The target is a putative partitioning-associated protein from Gammaproteobacteria.

Target sequence: MITDIDSIGIVTPVAFKEMLATGNVESASIQVSEKGLIIVLQLGASTRILGRSRGGARCFHSVDGAASVLLQHGIYQFNVDVEGWLPRTLTRNKGRSLLGKASDDL

Starting nanobody binder, numbered sequentially along the chain: DVQLVESGGGSVQAGGSLRLSCAASGRTDSIAIMAWFRQAPGKEREFVVAIFLIIDDTSYADSVKGRFTISVDNAKDTVYLQMNSLKPEDTAVYYCAALDVRKSRNLKYDYWGLGTQVTVSS

All structures and outcomes here are computed predictions, not laboratory measurements.

## Round 1

Problem: Binder I55, in CDR2, packs against target Q72 and H73, and L107, in CDR3, against target L20, V25 and I75. Is I55L/L107Q worth making?

Solution: Probably not; binding is predicted to fall, and the starting design remains the incumbent. L55 keeps both neighbours, but Q107 loses V25, and binder R105 stops packing against target Q77. This stretch of CDR3 may need a nonpolar side chain to cover V25.

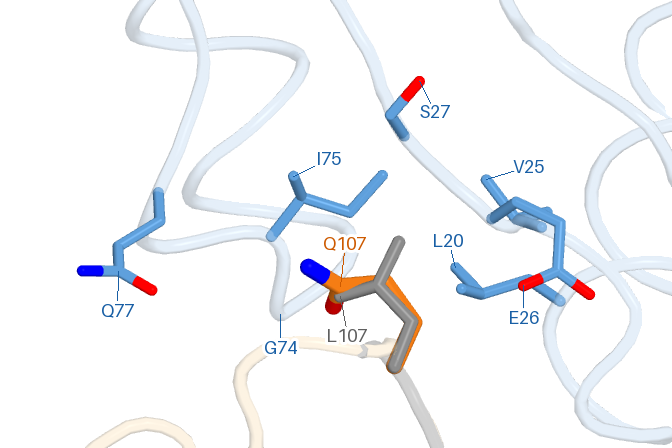
L107Q near target L20, V25 and I75, with the old side chain gray, the new one orange and target residues blue. Throughout, dashed lines are the polar contacts of just the one model drawn; the text counts only contacts that most of the models share.

## Round 2

Problem: Binder D57, in CDR2, forms a salt bridge with target K17, while N106, in CDR3, grazes target V25 and E26. True or false: with D57S/N106L, the binder no longer binds as well as the incumbent.

Solution: True; predicted binding is far weaker, and the pair is dropped. No reliable pose emerges. Serine cannot supply the charge that pairs with K17, a plausible but unisolated cause.

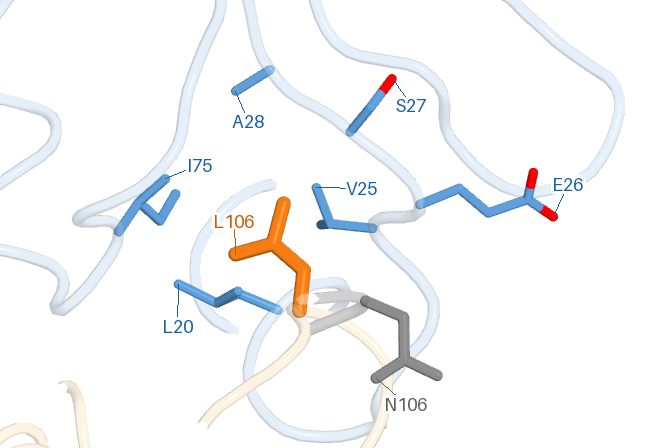
N106L beside target V25, E26 and I75.

## Round 3

Problem: Binder L99, in CDR3, only brushes target G74, while L107 lies against target L20, V25 and I75. Is L99R/L107Q deleterious to binding?

Solution: Yes, strongly so in the prediction, and the incumbent stays. The variant cannot be placed with confidence. L107Q now appears in two losses, suggesting that the nonpolar patch needs cover, though R99 could contribute here.

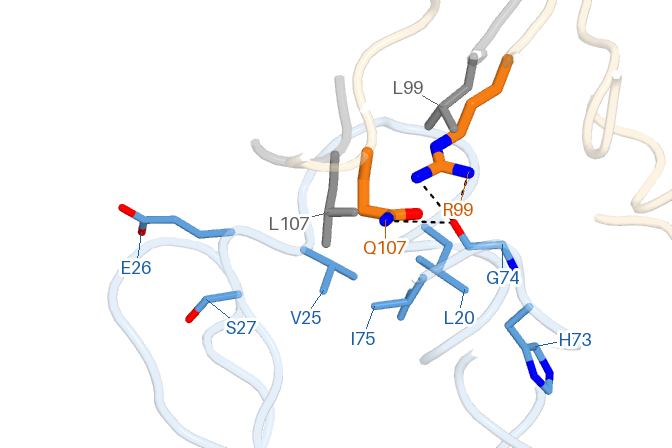
L99R/L107Q near target L20, V25, G74 and I75.

## Round 4

Problem: In CDR3, binder L99 skims target G74, and S104 has no lasting contact. After L99R/S104D, how well does the binder bind?

Solution: Better than before, by prediction, so this becomes the incumbent. R99 hydrogen-bonds to the backbone of target L20, D104 grazes target Q77, and binder A50 now packs against target A21. Arginine's reach and hydrogen-bond donors probably suit the exposed backbone, although D104 may share the credit.

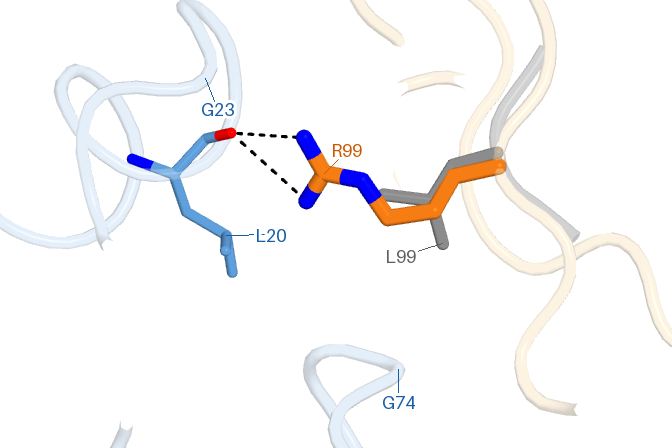
L99R near target L20, G23 and G74.

## Round 5

Problem: In CDR2, binder I55 rests on target Q72 and H73, while S59 lightly touches target K17, E18 and A21. True or false: I55L/S59Y would boost affinity.

Solution: True; predicted affinity rises, and both substitutions join the incumbent. L55 keeps its packing and adds a backbone-to-backbone hydrogen bond with Q72. Y59 packs against E18 and hydrogen-bonds to it, plausibly spanning a gap too wide for serine. Binder R99 gains a bond to the backbone of target G74, while binder F52 loses target H73. Neither substitution is tested alone.

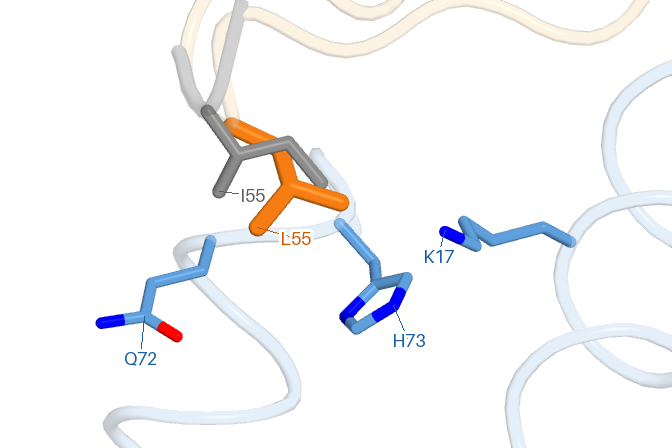
I55L beside target K17, Q72 and H73.

## Round 6

Problem: Binder I33, in CDR1, contacts target L20, and F52, in CDR2, covers target K17, L20 and A21. Is I33A/F52L worth a try?

Solution: Probably not; a large drop in binding is predicted, so the incumbent holds. A33 makes no stable contact, and L52 keeps K17 and A21 but loses L20. Binder R99 shifts from target G74 to L20, and binder K108 gains a salt bridge with target E26. These gains apparently cannot offset shrinking two side chains around L20.

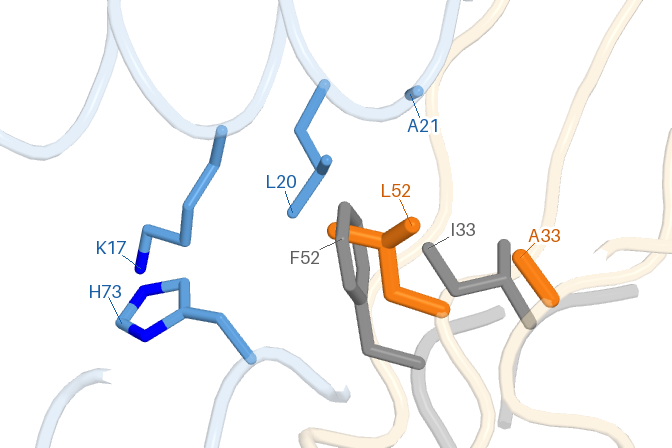
I33A/F52L near target K17, L20 and A21.

## Round 7

Problem: Binder N106 grazes target V25 and E26, while L107 packs against target L20, V25, S27 and I75. True or false: with N106L/L107Q, the binder no longer binds as well as the incumbent.

Solution: False; it is predicted to bind better and becomes the incumbent. L106 takes over V25 and I75, while Q107 lies against target G23, V25 and E26. The new leucine probably supplies the nonpolar cover that L107Q removes in rounds 1 and 3, although the background has also changed.

Elsewhere, binder D57 gains packing with target K17 and binder Y59 with target V14, and R99 bonds to the L20 backbone instead of G74. Binder I33 and A50 lose their packing against L20 and A21, respectively.

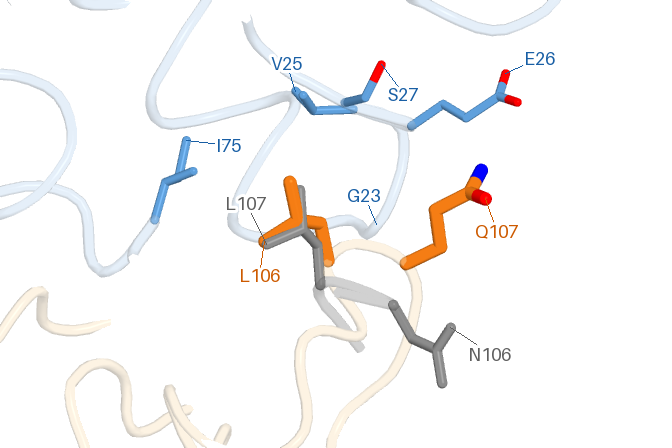
N106L/L107Q near target V25, E26 and I75, with the old binder laid onto the new pose.

## Round 8

Problem: In CDR2, binder F52 sits against target K17 and L20, and I54 against target Q72 and Y76. Is F52E/I54S deleterious?

Solution: Yes; predicted binding falls sharply, and the pair is discarded. No dependable pose is found. Glutamate might pair with K17, but replacing two hydrophobic side chains with polar ones probably sacrifices too much packing.

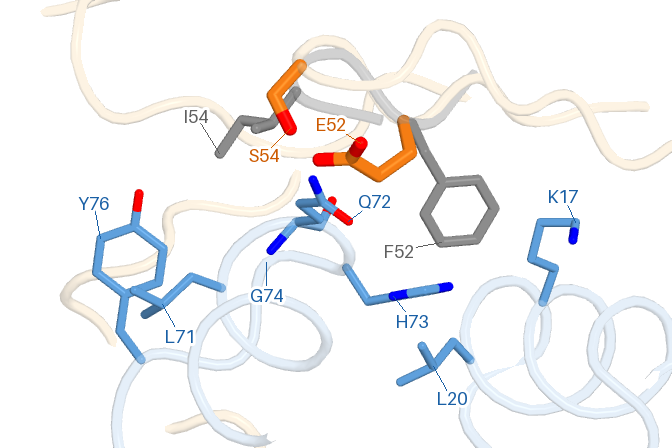
F52E/I54S near target K17, L20, Q72 and Y76, with the variant laid onto the earlier design's pose.

## Round 9

Problem: Binder A32, in CDR1, just reaches target G74, while F52 contacts target K17 and L20. After A32L/F52H, how well does the binder bind?

Solution: Much less well, according to the model, so the incumbent stays. The binding pose is uncertain. Histidine keeps a ring but is smaller and more polar, perhaps suiting L20 poorly; leucine could also crowd G74.

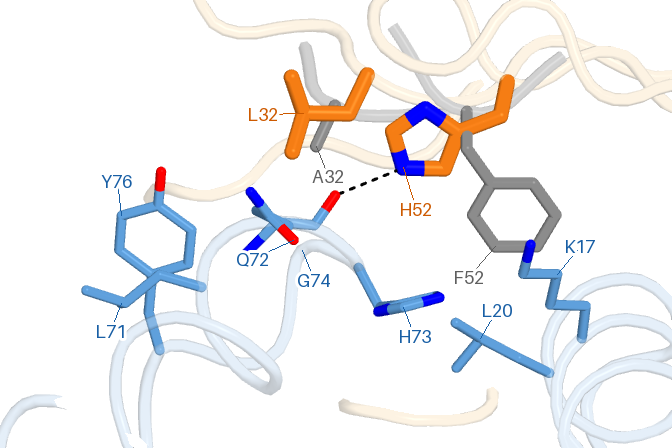
A32L/F52H near target K17, L20 and G74.

## Round 10

Problem: Binder A32 brushes target G74, while Y59 packs against target V14 and E18 and hydrogen-bonds to E18. True or false: A32N/Y59H would boost affinity.

Solution: False; predicted affinity goes down, and neither substitution is kept. N32 packs against G74, but H59 retains only the E18 packing. Binder I54 loses target Y76, and L55 loses its backbone bond with target Q72. Histidine may be too short to do both of tyrosine's jobs.

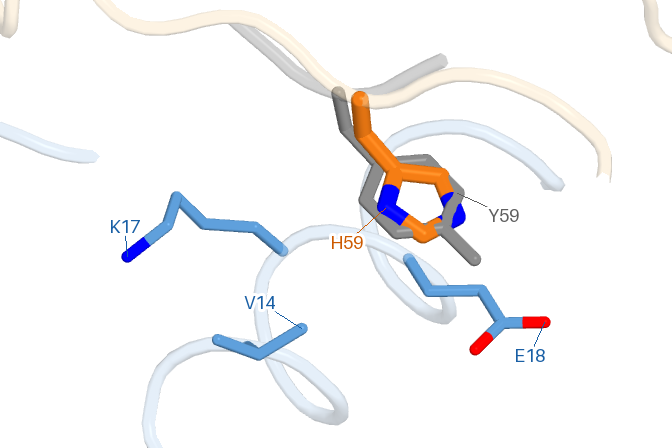
Y59H beside target V14, K17 and E18.

## Round 11

Problem: In CDR3, binder D104 now packs against target Q77, while Y109 rests on target A21 and hydrogen-bonds to its backbone. Is D104V/Y109G worth making?

Solution: Probably not; far weaker binding is expected, and the incumbent stands. No trustworthy pose results. Glycine removes the tyrosine side chain and may loosen the loop, though valine's effect cannot be separated out.

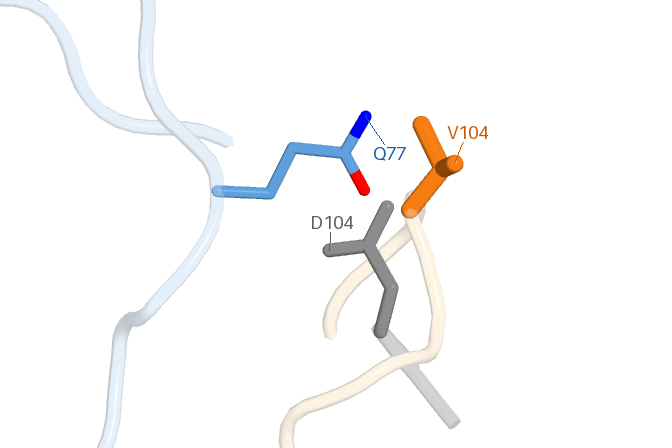
D104V beside target Q77.

## Round 12

Problem: Binder I33 now only skims target H73, and A50, in CDR2, skims target A21. True or false: with I33Y/A50L, the binder no longer binds as well as the incumbent.

Solution: True; it is predicted to bind far less well and is set aside. There is no reliable pose to inspect. Both side chains grow, so crowding is possible: a light contact need not mean spare room.

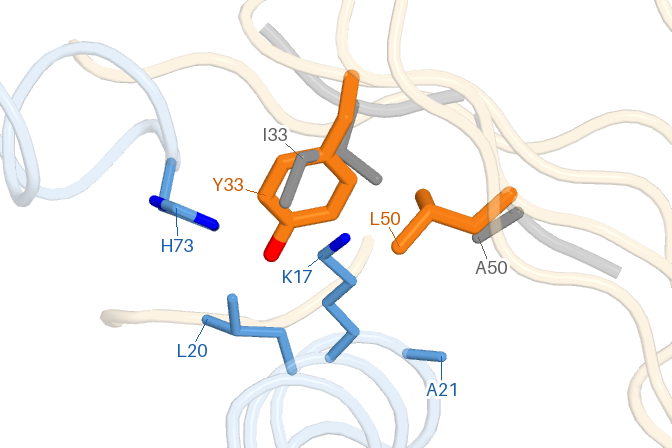
I33Y/A50L near target L20, A21 and H73.

## Round 13

Problem: Binder D57 packs against target K17 and forms a salt bridge with it, while R99 hydrogen-bonds to the backbone of target L20. Is D57L/R99L deleterious?

Solution: Yes, severely in the prediction, so the incumbent remains. The model settles on no clear pose. Leucine side chains can make neither polar interaction, which likely explains the loss.

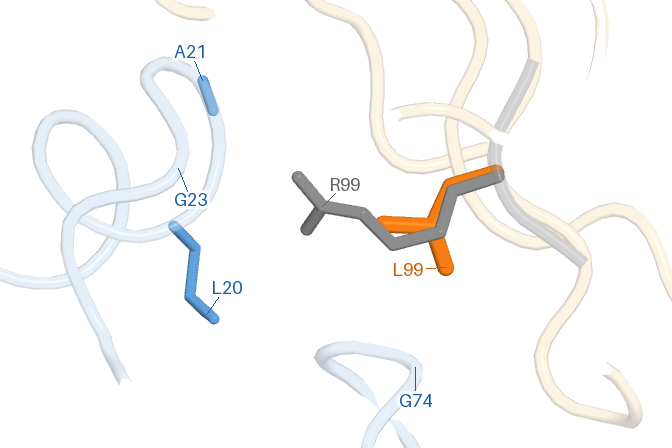
R99L near target L20, A21 and G74, with the variant laid onto the earlier design's pose.

## Round 14

Problem: Binder Y59 contacts target V14 and E18, hydrogen-bonding to the latter, and R99 bonds to the backbone of target L20. After Y59L/R99L, how well does the binder bind?

Solution: Far less well, by prediction, and the pair is dropped. Its placement is uncertain. Two hydrogen-bonding side chains disappear together, and nonpolar bulk seems a poor replacement.

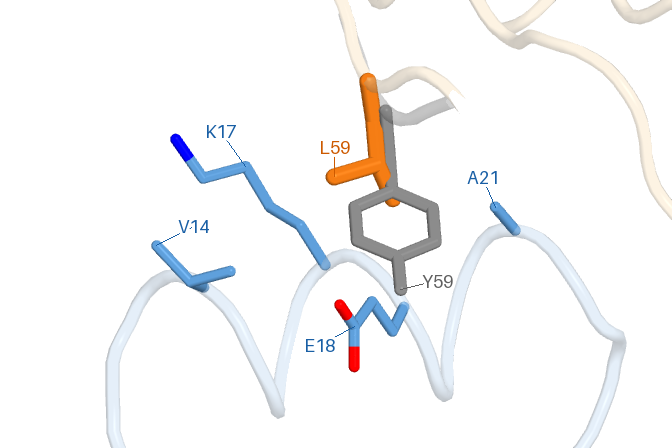
Y59L near target V14, K17 and E18.

## Round 15

Problem: Binder L106 covers target V25 and I75, and Q107 lies along target G23, V25 and E26. True or false: L106V/Q107R would boost affinity.

Solution: False; computed affinity drops steeply, and the incumbent stays. V106 keeps both neighbours and adds E26. R107 makes a backbone-to-backbone hydrogen bond with V25 and packs only against E26, without a salt bridge. Binder D57 and Y59 lose packing with target K17 and V14, respectively. These modest shifts do not explain so large a loss.

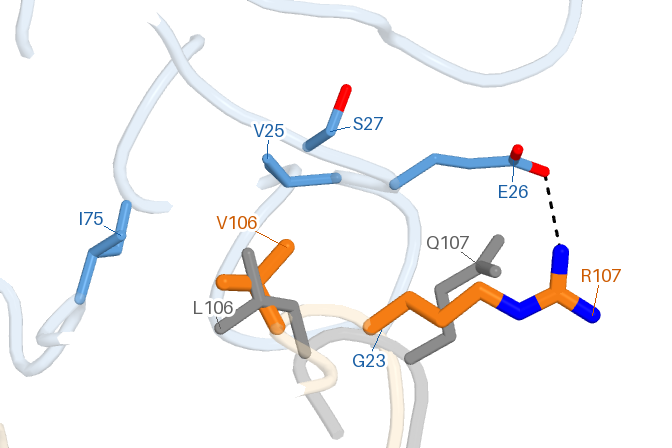
L106V/Q107R near target V25, E26 and I75.

## Round 16

Problem: Binder R99 bonds to the backbone of target L20, and D104 rests against target Q77. Is R99I/D104Y worth a try?

Solution: Probably not; binding is predicted to fall a long way, so neither is kept. No convincing pose appears. Isoleucine cannot replace arginine's hydrogen bond, and tyrosine may be too bulky beside Q77.

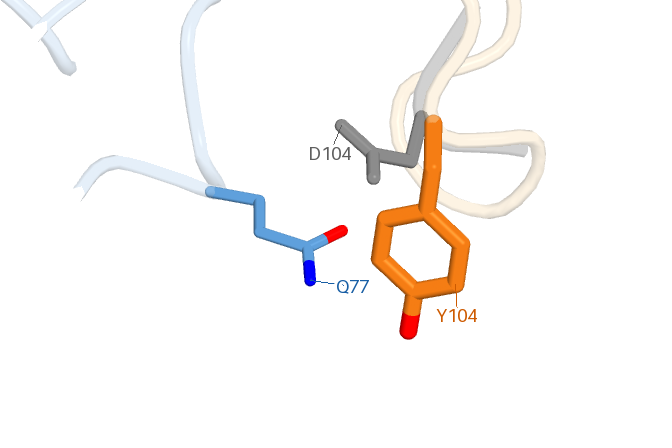
D104Y beside target Q77.

## Round 17

Problem: Binder D57 packs and pairs charges with target K17, while R99 bonds to the backbone of target L20. True or false: with D57Y/R99T, the binder no longer binds as well as the incumbent.

Solution: True; modelled binding is far weaker, and the incumbent stays. Y57 packs against K17 without a salt bridge, and T99 makes no persistent contact. Binder L106 gains target E26, but I54 loses target Y76, Y59 loses target V14, and L55 loses its backbone bond with target Q72. Losing both polar anchors probably unsettles the wider interface.

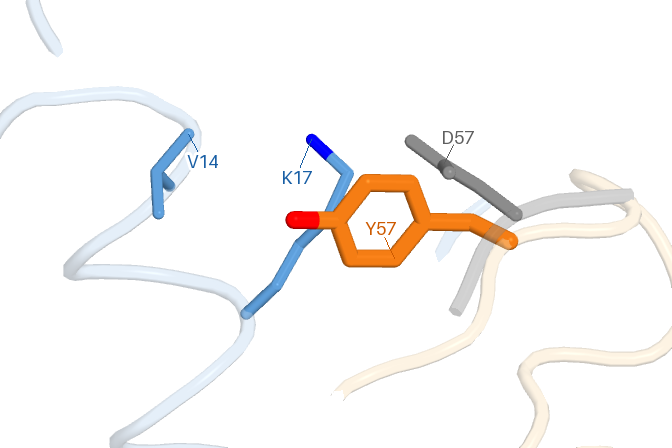
D57Y near target V14 and K17.

## What the target wants

The best design comes from round 7 and carries I55L/S59Y/L99R/S104D/N106L/L107Q. It is predicted to bind far better than the start, with a confidently modelled interface.

Final sequence: DVQLVESGGGSVQAGGSLRLSCAASGRTDSIAIMAWFRQAPGKEREFVVAIFLILDDTYYADSVKGRFTISVDNAKDTVYLQMNSLKPEDTAVYYCAARDVRKDRLQKYDYWGLGTQVTVSS

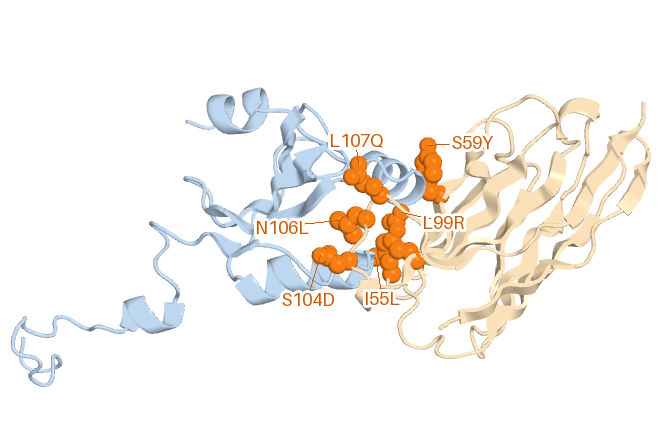
The final complex, with the target pale blue, the binder pale orange and side chains that differ from the start as orange spheres.

Along the target helix bearing V14 to T22, the predictions favor aromatic packing backed by polar anchors. Binder F52 covers K17 and L20, framework F47 covers A21 and T22, and Y59 reaches V14 and E18. The binder's acidic D57 pairs with K17, while its R99 and Y109 hydrogen-bond to the backbone of L20 and A21.

Around target Q72 to Y76, the favored design uses aliphatic side chains at binder I54, L55 and V101, with D104 beside target Q77. Target V25 and I75 appear to need a leucine nearby, and binder Q107 is favored only alongside L106.

The predictions argue against removing the charge at binder 57 or 99, making 52 smaller or more polar, shortening Y59 or Y109, enlarging 33 and 50 together, and L106V/Q107R. Because every substitution comes in a pair, these preferences for single positions remain inferences.